# Designing a nanobody against a ribonuclease P protein

The target is the ribonuclease P protein component from Candidatus Borkfalkia.

Target sequence: MYTRLKKNNEFQRLFTRGKKCFSPALIILYMPSDRMRLGVCVSKKHGKSVRRNRIKRLLREAFRRECPLFPRGYSVILIPKQAEEYSLSAFEKSLHSAMTREGLLK

Starting nanobody, numbered sequentially along the chain: QVQLVESGGGLVQAGGSLRLSCAASGSTFSILYMGWYRQAPGKERELVAAIAMGGSSTYYADSVKGRFTISRDNAKNTVYLQMNSLKPEDTAVYYCAAFDISTLEEYWGQGTQVTVSS

The two are predicted to dock like this:
């Protein structure tokens, strides 16, 4: 269970102070938090509105599936790398692998 | 807005080493990471290695782990790819890339050819 990051200053704090890691499909920014929070950043370079909304849905679902594996709260921003195709399995795998490498999962 | 200049490519015998350099110039303060992609003939471009411009986070493709090392010199805005124990399968054009968080875009160098002969 997570809440969404909504305010610009929450995003800016992660951009400036958050830890950064990356994987083939994702760039991930994170920092400790009292609960799980998620922001997604999808730019116009990723496509038109319908395509961007689909990417956001896939990122949110991938994060939702990984949430139970976190032993404590984090605020997280996910930024997808540009690709011709986007899939839930690729995002989920990239997120899991990156967070495991960072030592953030049980 | 960001310019990337690669150097260090060339022809080398299998088992040899090369060191690639990529210098970034322009508006570099928003660069989140820099890294290297490669594209072999008839293959899709793949991420080979990347390093965060802050902290110590790195990424390596499985095919190069233990052989390639990425490092950075922040004073020069330069990243290096040390490629050891080179194989003919490493033959490709290597592209430097930098990700700018302010624009959410990757910038690319022109590429440098690496050819590993058997």
């Amino acid at each position: 269970m997570y809440t969404r990051l909504k305010k610009n200053n929450e995003f800016q704090r992660l951009f400036t102070r958050g830890k950064k890691c990356f994987s083939p499909a994702l760039i991930i920014l994170y920092m400790p938090s009292d609960r799980m929070r998620l922001g997604v950043c999808v730019s116009k370079k990723h496509g038109k509105s319908v395509r961007r909304n689909r990417i956001k849905r896939l990122l949110r679902e991938a994060f939702r599936r990984e949430c139970p594996l976190f032993p404590r709260g984090y605020s997280v921003i996910l930024i997808p790398k540009q690709a011709e195709e986007y899939s839930l399995s690729a995002f989920e795998k990239s997120l899991h692998s990156a967070m495991t490498r960072e030592g953030l999962l049980k | 807005q960001v310019q990337l200049v690669e150097s260090g490519g060339g022809l080398v015998q299998a088992g040899g080493s090369l060191r690639l350099s990529c210098a970034a110039s322009g508006s570099t303060f928003s660069i989140l990471y820099m890294g290297w992609y490669r594209q072999a003939p008839g293959k899709e471009r793949e991420l080979v290695a990347a390093i965060a411009m802050g902290g110590s986070s790195t990424y390596y493709a499985d095919s190069v782990k233990g052989r390639f090392t990425i490092s950075r010199d922040n004073a020069k805005n330069t990243v290096y790819l040390q490629m050891n124990s080179l194989k003919p399968e490493d033959t490709a054009v290597y592209y430097c890339a930098a990700f700018d968080i302010s624009t959410l875009e990757e910038y690319w160098g022109q590429g440098t050819q690496v050819t590993v002969s058997s």

Every structure and every change in binding described here is a computed prediction, and none has been measured.

## Ala52Gln

Introduced into the binder, Ala52Gln improves the predicted affinity. The original CDR2 alanine simply rests against the target's Phe22, while glutamine reaches the backbone of target Lys20 and forms a hydrogen bond, a likely source of the gain. Elsewhere, binder Tyr33 meets target Lys81, the backbone of binder Thr58 bonds to target Arg101, and binder Leu104 leaves target Ser43. This variant becomes the incumbent, the design that the next step builds on.

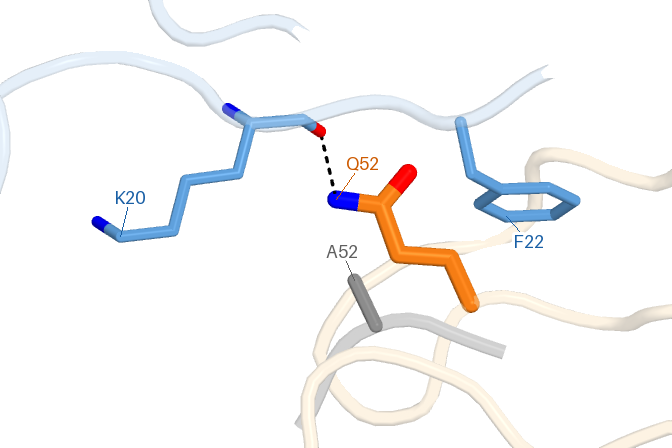
Ala52Gln beside Lys20 and Phe22, with the old side chain in gray, the new one in orange and target residues in blue. These views use one predicted model apiece and draw its polar contacts as dashes; the text counts only contacts that most of the models share.

## Thr28Ile/Leu32Ile/Ile101Leu

For binding to the target, Thr28Ile/Leu32Ile/Ile101Leu is predicted to be inconsequential. Binder position 28 makes no lasting contact either way. In CDR1, Ile32 keeps the leucine's contact with target Lys20 but loses Ile27. In CDR3, Leu101 keeps target Phe15 and adds Lys20 and Leu29. These conservative swaps may trade one hydrophobic contact for another, and the incumbent stays.

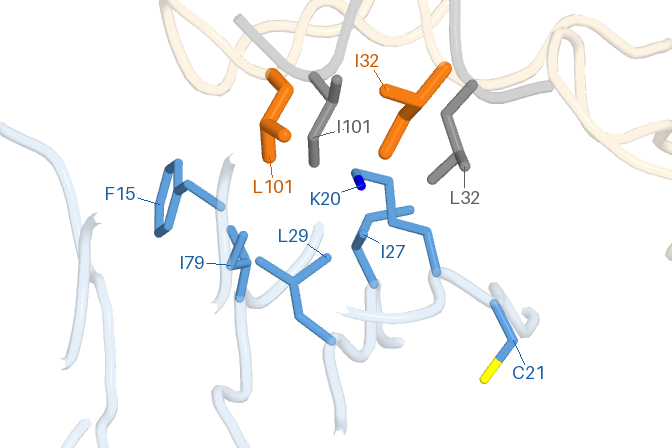
Ile101Leu and Leu32Ile near target Phe15, Lys20, Ile27 and Leu29.

## Leu32Phe/Tyr59Asn

The Leu32Phe/Tyr59Asn variant is expected to bind less tightly than the incumbent. Leu32 lies against target Lys20 and Ile27, and CDR2's Tyr59 covers target Phe22 and Pro24. The variant cannot be placed reliably, so its contacts are unknown. Phenylalanine may crowd the first site, or the small, polar asparagine may leave the second uncovered.

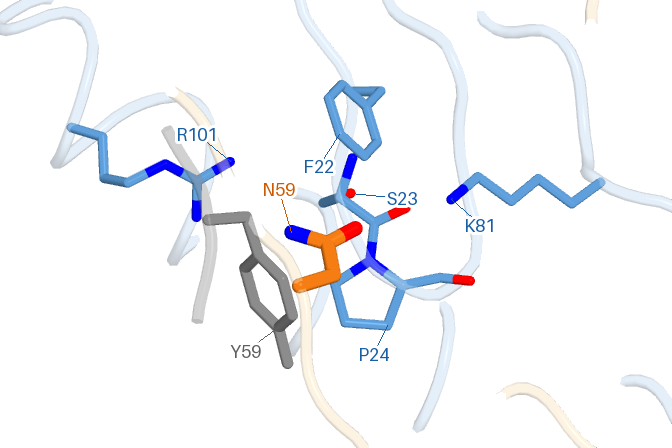
Tyr59Asn near target Phe22, Pro24 and Arg101.

## Tyr33Ile/Ala50Val/Ile101Val

Placed in the incumbent, Tyr33Ile/Ala50Val/Ile101Val looks strongly unfavorable to predicted binding. Binder Tyr33 touches target Phe22, Ile27 and Lys81, and also hydrogen-bonds to that lysine, which an isoleucine side chain cannot do. The other swaps add bulk beside target Phe22 and trim a side chain that touches Phe15. No dependable arrangement of the complex emerges, and the cost cannot be assigned to one swap.

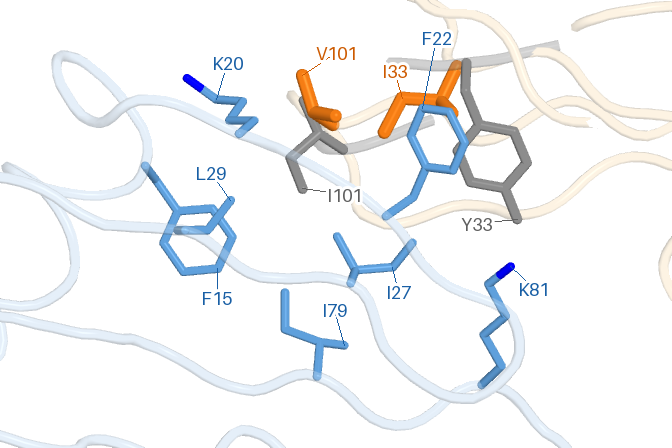
Tyr33Ile and Ile101Val, laid onto the earlier design's pose, with target Phe15, Phe22, Ile27 and Lys81.

## Ala50Leu

Judged against the incumbent, the modelled effect of Ala50Leu is a reduction in binding. The methyl group of this CDR2 alanine sits against target Phe22, and with leucine the binding geometry becomes uncertain. Since both residues are hydrophobic, the likely problem is size: the target's ring may leave little spare room.

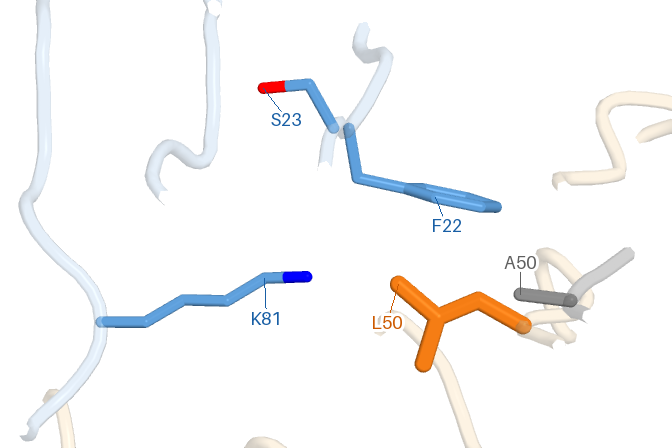
Ala50Leu beside target Phe22, Ser23 and Lys81.

## Ala50Leu/Phe99Tyr/Leu104Lys

Ala50Leu/Phe99Tyr/Leu104Lys gives a severely compromised affinity in the predictions, with no trustworthy structure. The leucine beside target Phe22 is already costly alone. In CDR3, Phe99 contacts target Ile27 and Leu104 contacts target Ile79. Putting a charged lysine against that hydrophobic Ile79 could explain the further drop, although the new hydroxyl at position 99 is not tested separately.

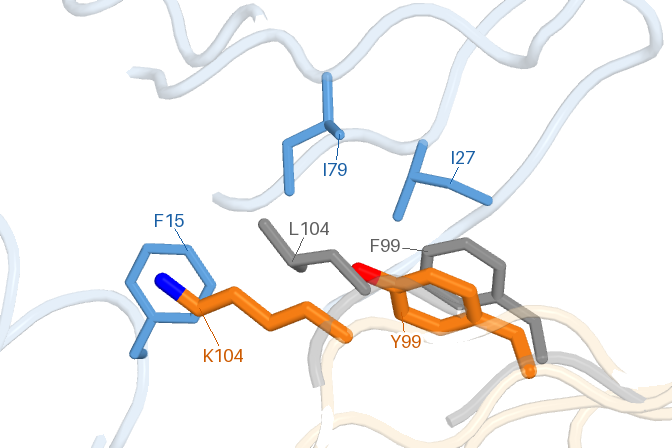
Phe99Tyr and Leu104Lys, laid onto the earlier design's pose, with target Phe15, Ile27 and Ile79.

## Tyr59Ala/Phe99Tyr

Tyr59Ala/Phe99Tyr is computed to be very harmful to binding. Alanine removes the ring that spans target Phe22 and Pro24, while tyrosine keeps an aromatic ring at the position facing target Ile27. The variant's placement is too uncertain to read contacts from, but the lost ring is the larger chemical change and the likelier cause.

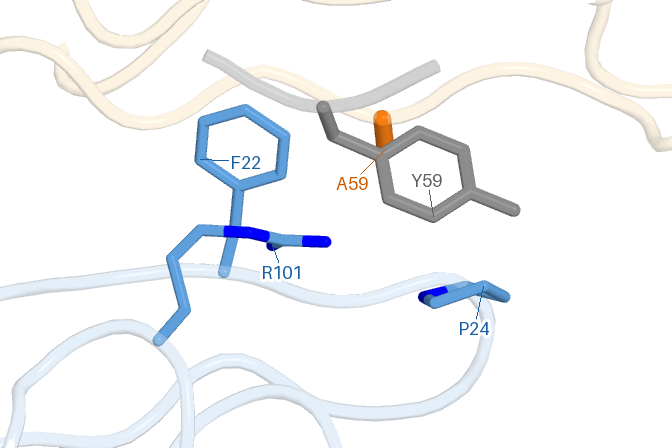
Tyr59Ala near target Phe22, Pro24 and Arg101.

## Thr58Tyr

The Thr58Tyr variant is predicted to bind about as tightly as the incumbent. This CDR2 position hydrogen-bonds to target Arg101 through its backbone, so the bond can survive a change of side chain, and here it does. Neighboring Ser57 picks up a contact with target Cys21 to no evident benefit, and the swap is not kept.

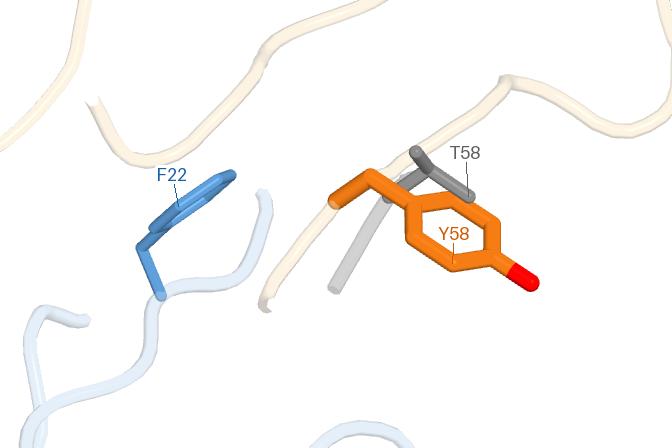
Thr58Tyr with target Phe22.

## Ala50Ile/Thr58Glu

In the incumbent, Ala50Ile/Thr58Glu appears unfavorable to modelled binding. Ile50 still meets target Phe22, but Glu58 only grazes that ring and loses the backbone bond to Arg101. Binder Tyr33 and Tyr37 both lose hydrogen bonds to target Lys81, and Tyr59 slips off Phe22. A bulkier residue 50 nudging the partners out of register would fit the leucine result, though the glutamate may contribute.

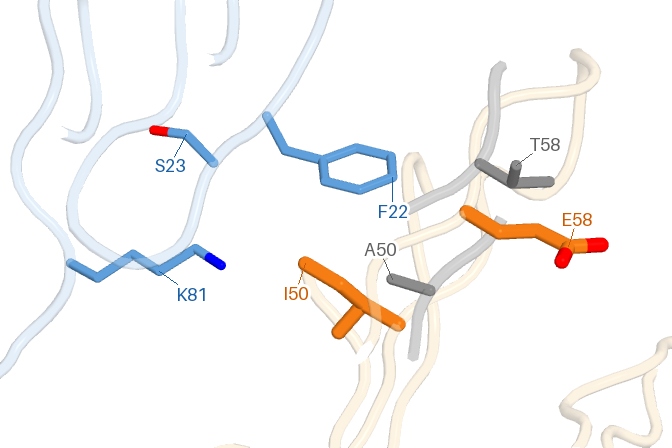
Ala50Ile and Thr58Glu near target Phe22, Ser23 and Lys81.

## Phe99Tyr/Ser102Lys

Against the incumbent, the predicted effect of Phe99Tyr/Ser102Lys is a large improvement. Tyr99 lies against target Ile27 just as phenylalanine does, and CDR3 position 102 has no persistent target contact as serine or lysine. The contacts do not explain the gain, and neither swap can claim it alone. It does suggest that the earlier losses involving Phe99Tyr come from the accompanying swaps. Both changes enter the incumbent.

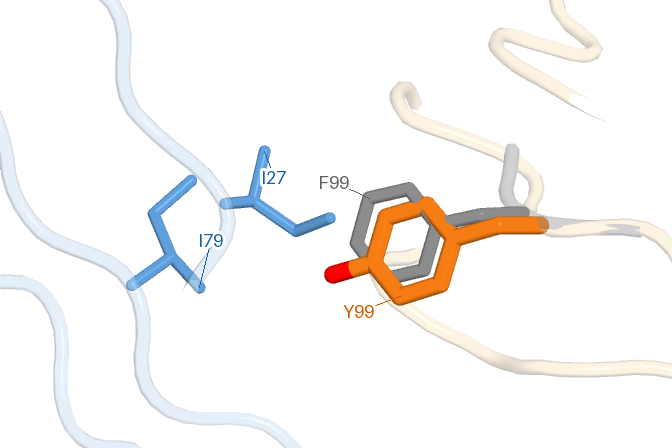
Phe99Tyr beside target Ile27 and Ile79.

## Tyr33Glu/Gln52Tyr/Leu104Arg

Introduced together, Tyr33Glu/Gln52Tyr/Leu104Arg sharply lowers the expected affinity and leaves the complex poorly defined. Glutamate might pair with target Lys81, but it gives up the ring that contacts Phe22 and Ile27. Tyrosine replaces the glutamine that bonds to the backbone of target Lys20 and also touches Phe22, and arginine brings a charge to target Ile79. Any of these could be costly.

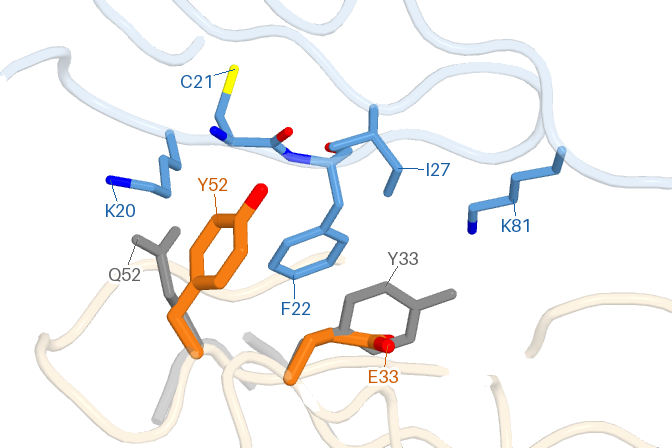
Gln52Tyr and Tyr33Glu, laid onto the earlier design's pose, with target Lys20, Phe22, Ile27 and Lys81.

## Leu32Met/Tyr99Leu/Ile101Thr

For predicted binding, Leu32Met/Tyr99Leu/Ile101Thr is highly detrimental. The three original residues cover a largely hydrophobic patch formed by target Phe15, Ile27 and the stem of Lys20. The swaps make position 32 more flexible, remove the ring at 99, and make 101 smaller and more polar. Together they may loosen the fit, though there is no reliable structure to confirm it.

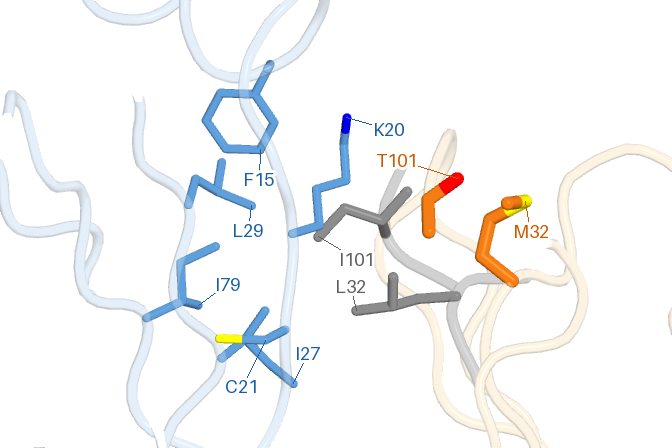
Ile101Thr and Leu32Met, laid onto the earlier design's pose, with target Phe15, Lys20 and Ile27.

## Thr28Ile/Ser30Asn/Ile51Leu

The Thr28Ile/Ser30Asn/Ile51Leu variant binds more tightly than the incumbent in the predictions. CDR1 positions 28 and 30 hold no stable contact with the target before or after, and CDR2 position 51 only brushes target Phe22 as either residue. The contacts offer no explanation, though an indirect effect on loop shape is possible. All three swaps are carried forward.

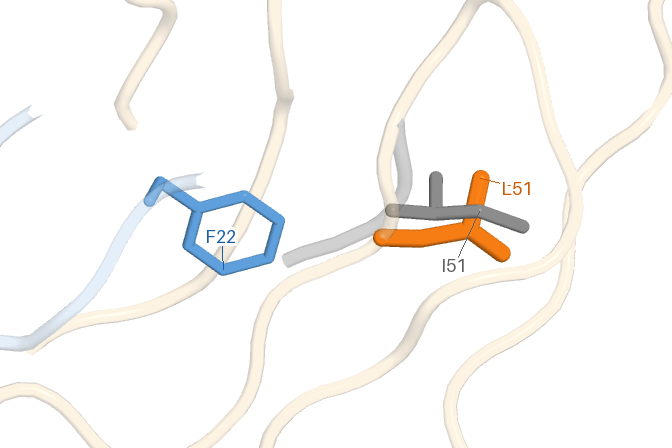
Ile51Leu near target Phe22.

## Ile101Asn/Leu104Phe

It seems that Ile101Asn/Leu104Phe is very unfavorable to computed binding. In the current incumbent, Ile101 leans on target Lys20 and Leu104 on target Ile79. Asparagine makes the first contact polar, while phenylalanine puts a broader, stiffer group at the second. The variant finds no convincing position on the target, and either change could be responsible.

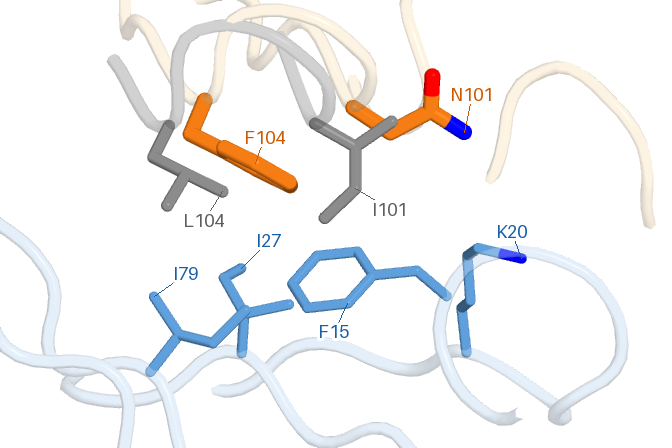
Leu104Phe and Ile101Asn, laid onto the earlier design's pose, with target Phe15, Lys20, Ile27 and Ile79.

## Gln52Asp

The predicted effect of Gln52Asp is a large reduction in binding, with the geometry left unresolved. Glutamine bonds to the backbone of target Lys20 and lies along Phe22. Aspartate is shorter, has no side-chain hydrogen-bond donor, and would put a charge beside the aromatic ring. Even with a lysine nearby, this site appears to favor a neutral residue with enough reach.

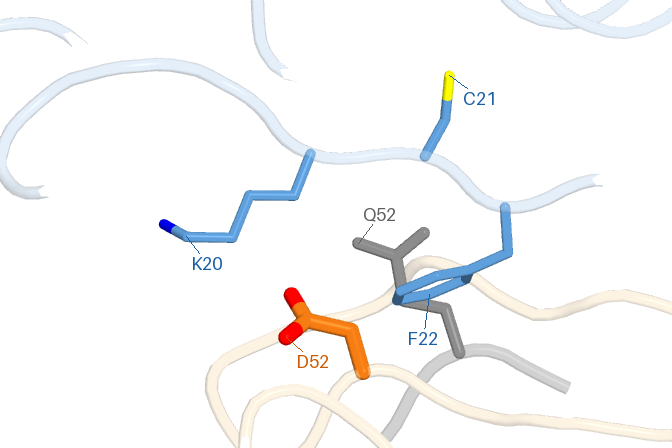
Gln52Asp beside target Lys20, Cys21 and Phe22.

## Thr58Trp/Glu106Gln

Thr58Trp/Glu106Gln gives a weaker modelled affinity. Thr58 is now only in slight contact with target Arg101, whereas tryptophan lies against it and makes a backbone hydrogen bond. However, binder Gln52 loses both its Lys20 bond and its Phe22 contact, and binder Ser57 trades its bond to Arg101 for contact with target Cys21. In CDR3, position 106 loses a faint contact with target Lys81. These losses seem to outweigh the local gain.

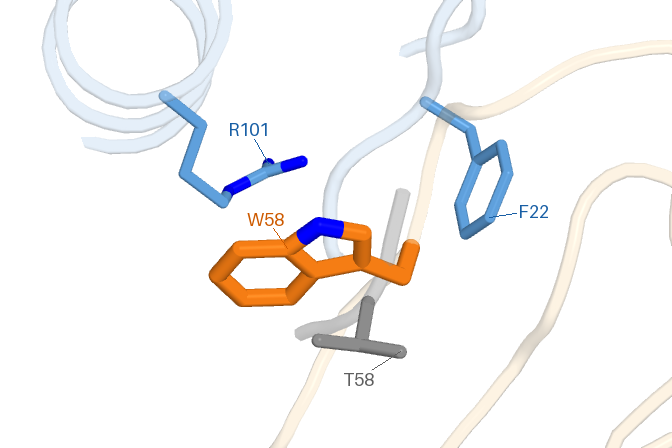
Thr58Trp near target Phe22 and Arg101.

## Tyr33Glu/Ala50Phe/Gln52Tyr

Tyr33Glu/Ala50Phe/Gln52Tyr is expected to do serious harm to binding. All three original residues touch target Phe22, and Tyr33 and Gln52 also supply hydrogen bonds to target Lys81 and Lys20. The variant has no well-supported structure. Replacing one ring with a charge while adding two others probably disrupts the close fit around Phe22.

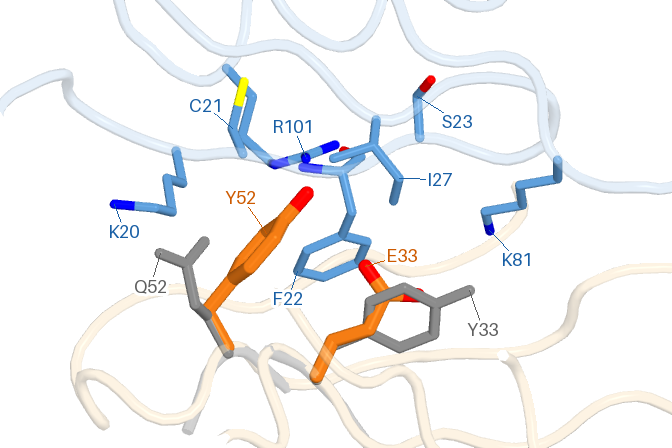
Tyr33Glu and Gln52Tyr, laid onto the earlier design's pose, with target Lys20, Phe22, Ile27 and Lys81.

## Tyr59Ile

The Tyr59Ile variant is computed to bind less tightly than the incumbent. Isoleucine retains the contacts with target Phe22 and Pro24 and adds Ser23 and Arg101, so touching more residues is not enough. A flat aromatic ring probably suits phenylalanine and proline better than a branched chain does, which also fits the losses in variants carrying asparagine or alanine here.

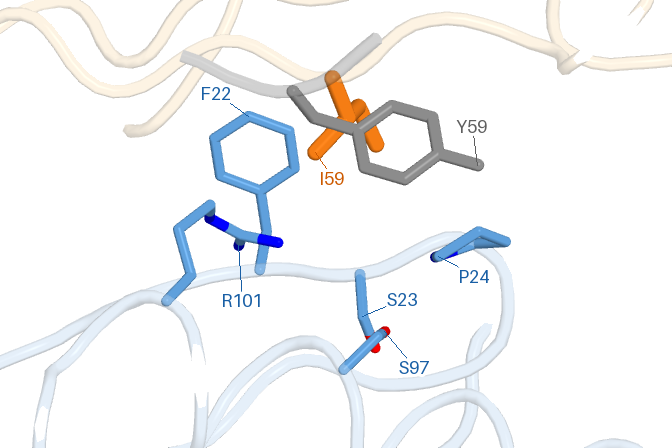
Tyr59Ile among target Phe22, Ser23, Pro24 and Arg101.

## Tyr59Arg/Tyr99Arg/Ile101Pro

Placed in the incumbent, Tyr59Arg/Tyr99Arg/Ile101Pro looks deeply unfavorable to predicted binding. Arginines replace the rings facing target Phe22, Pro24 and Ile27, adding positive charge against an already basic protein. Proline replaces the contact residue at target Lys20 and may bend CDR3. With no credible model of the complex, these possibilities cannot be separated.

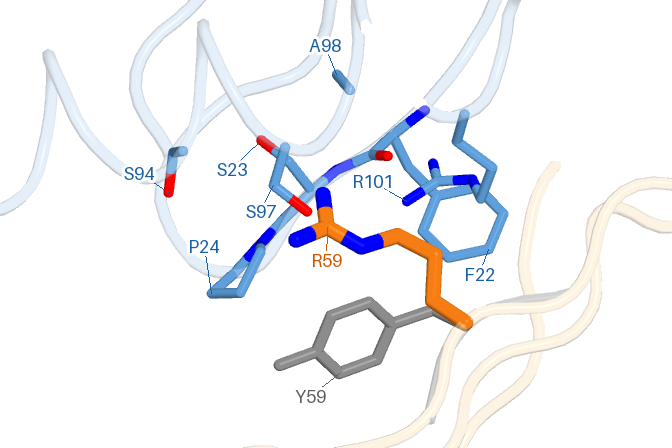
Tyr59Arg, laid onto the earlier design's pose, with target Phe22, Pro24, Ser97 and Arg101.

## The resulting design

The best design overall combines Ala52Gln, Phe99Tyr/Ser102Lys and Thr28Ile/Ser30Asn/Ile51Leu. It is predicted to bind far better than the starting nanobody, and its interface is modelled with confidence.

Final sequence: QVQLVESGGGLVQAGGSLRLSCAASGSIFNILYMGWYRQAPGKERELVAALQMGGSSTYYADSVKGRFTISRDNAKNTVYLQMNSLKPEDTAVYYCAAYDIKTLEEYWGQGTQVTVSS

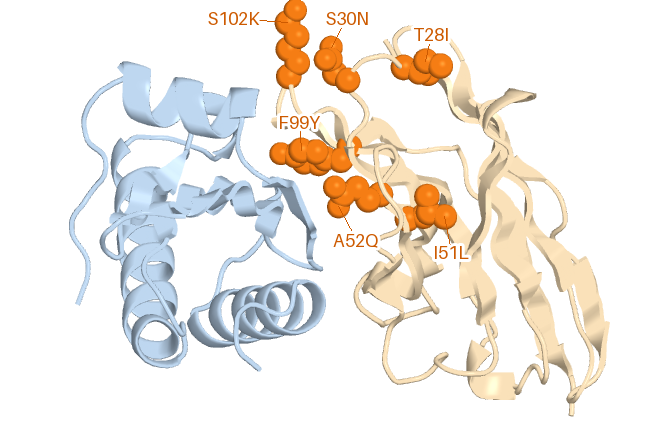
The whole final complex, with the target in pale blue, the binder in pale orange and side chains that differ from the start as orange spheres.

## What this target wants from a binder

The predictions favor a close fit around the target's Phe22, on one of its strands. Binder Tyr33 and Tyr59 supply aromatic rings, with Tyr33 also bonding to target Lys81 and Tyr59 covering Pro24. Position 50 does best as a small alanine, and position 52 as a neutral glutamine that reaches the backbone of target Lys20.

Nearby, the models favor hydrophobic contact: binder Leu32 and Ile101 against target Lys20, Leu32 and the ring of Tyr99 against Ile27, and Leu104 against Ile79. Polar links complete the interface. Binder Ser57 bonds to target Arg101, while the Thr103 backbone and a salt bridge from Glu105 engage target Lys45, though none of these three positions is varied. Swaps at 28, 30, 51 and 102 accompany predicted gains, but only in groups and without a clear structural reason.

The clearest things to avoid, according to single-swap predictions, are extra bulk at 50, aspartate at 52 and loss of the ring at 59. Combined swaps also argue, less directly, against removing the rings at 33 and 99, making 101 polar, or putting a charge or a large ring at 104.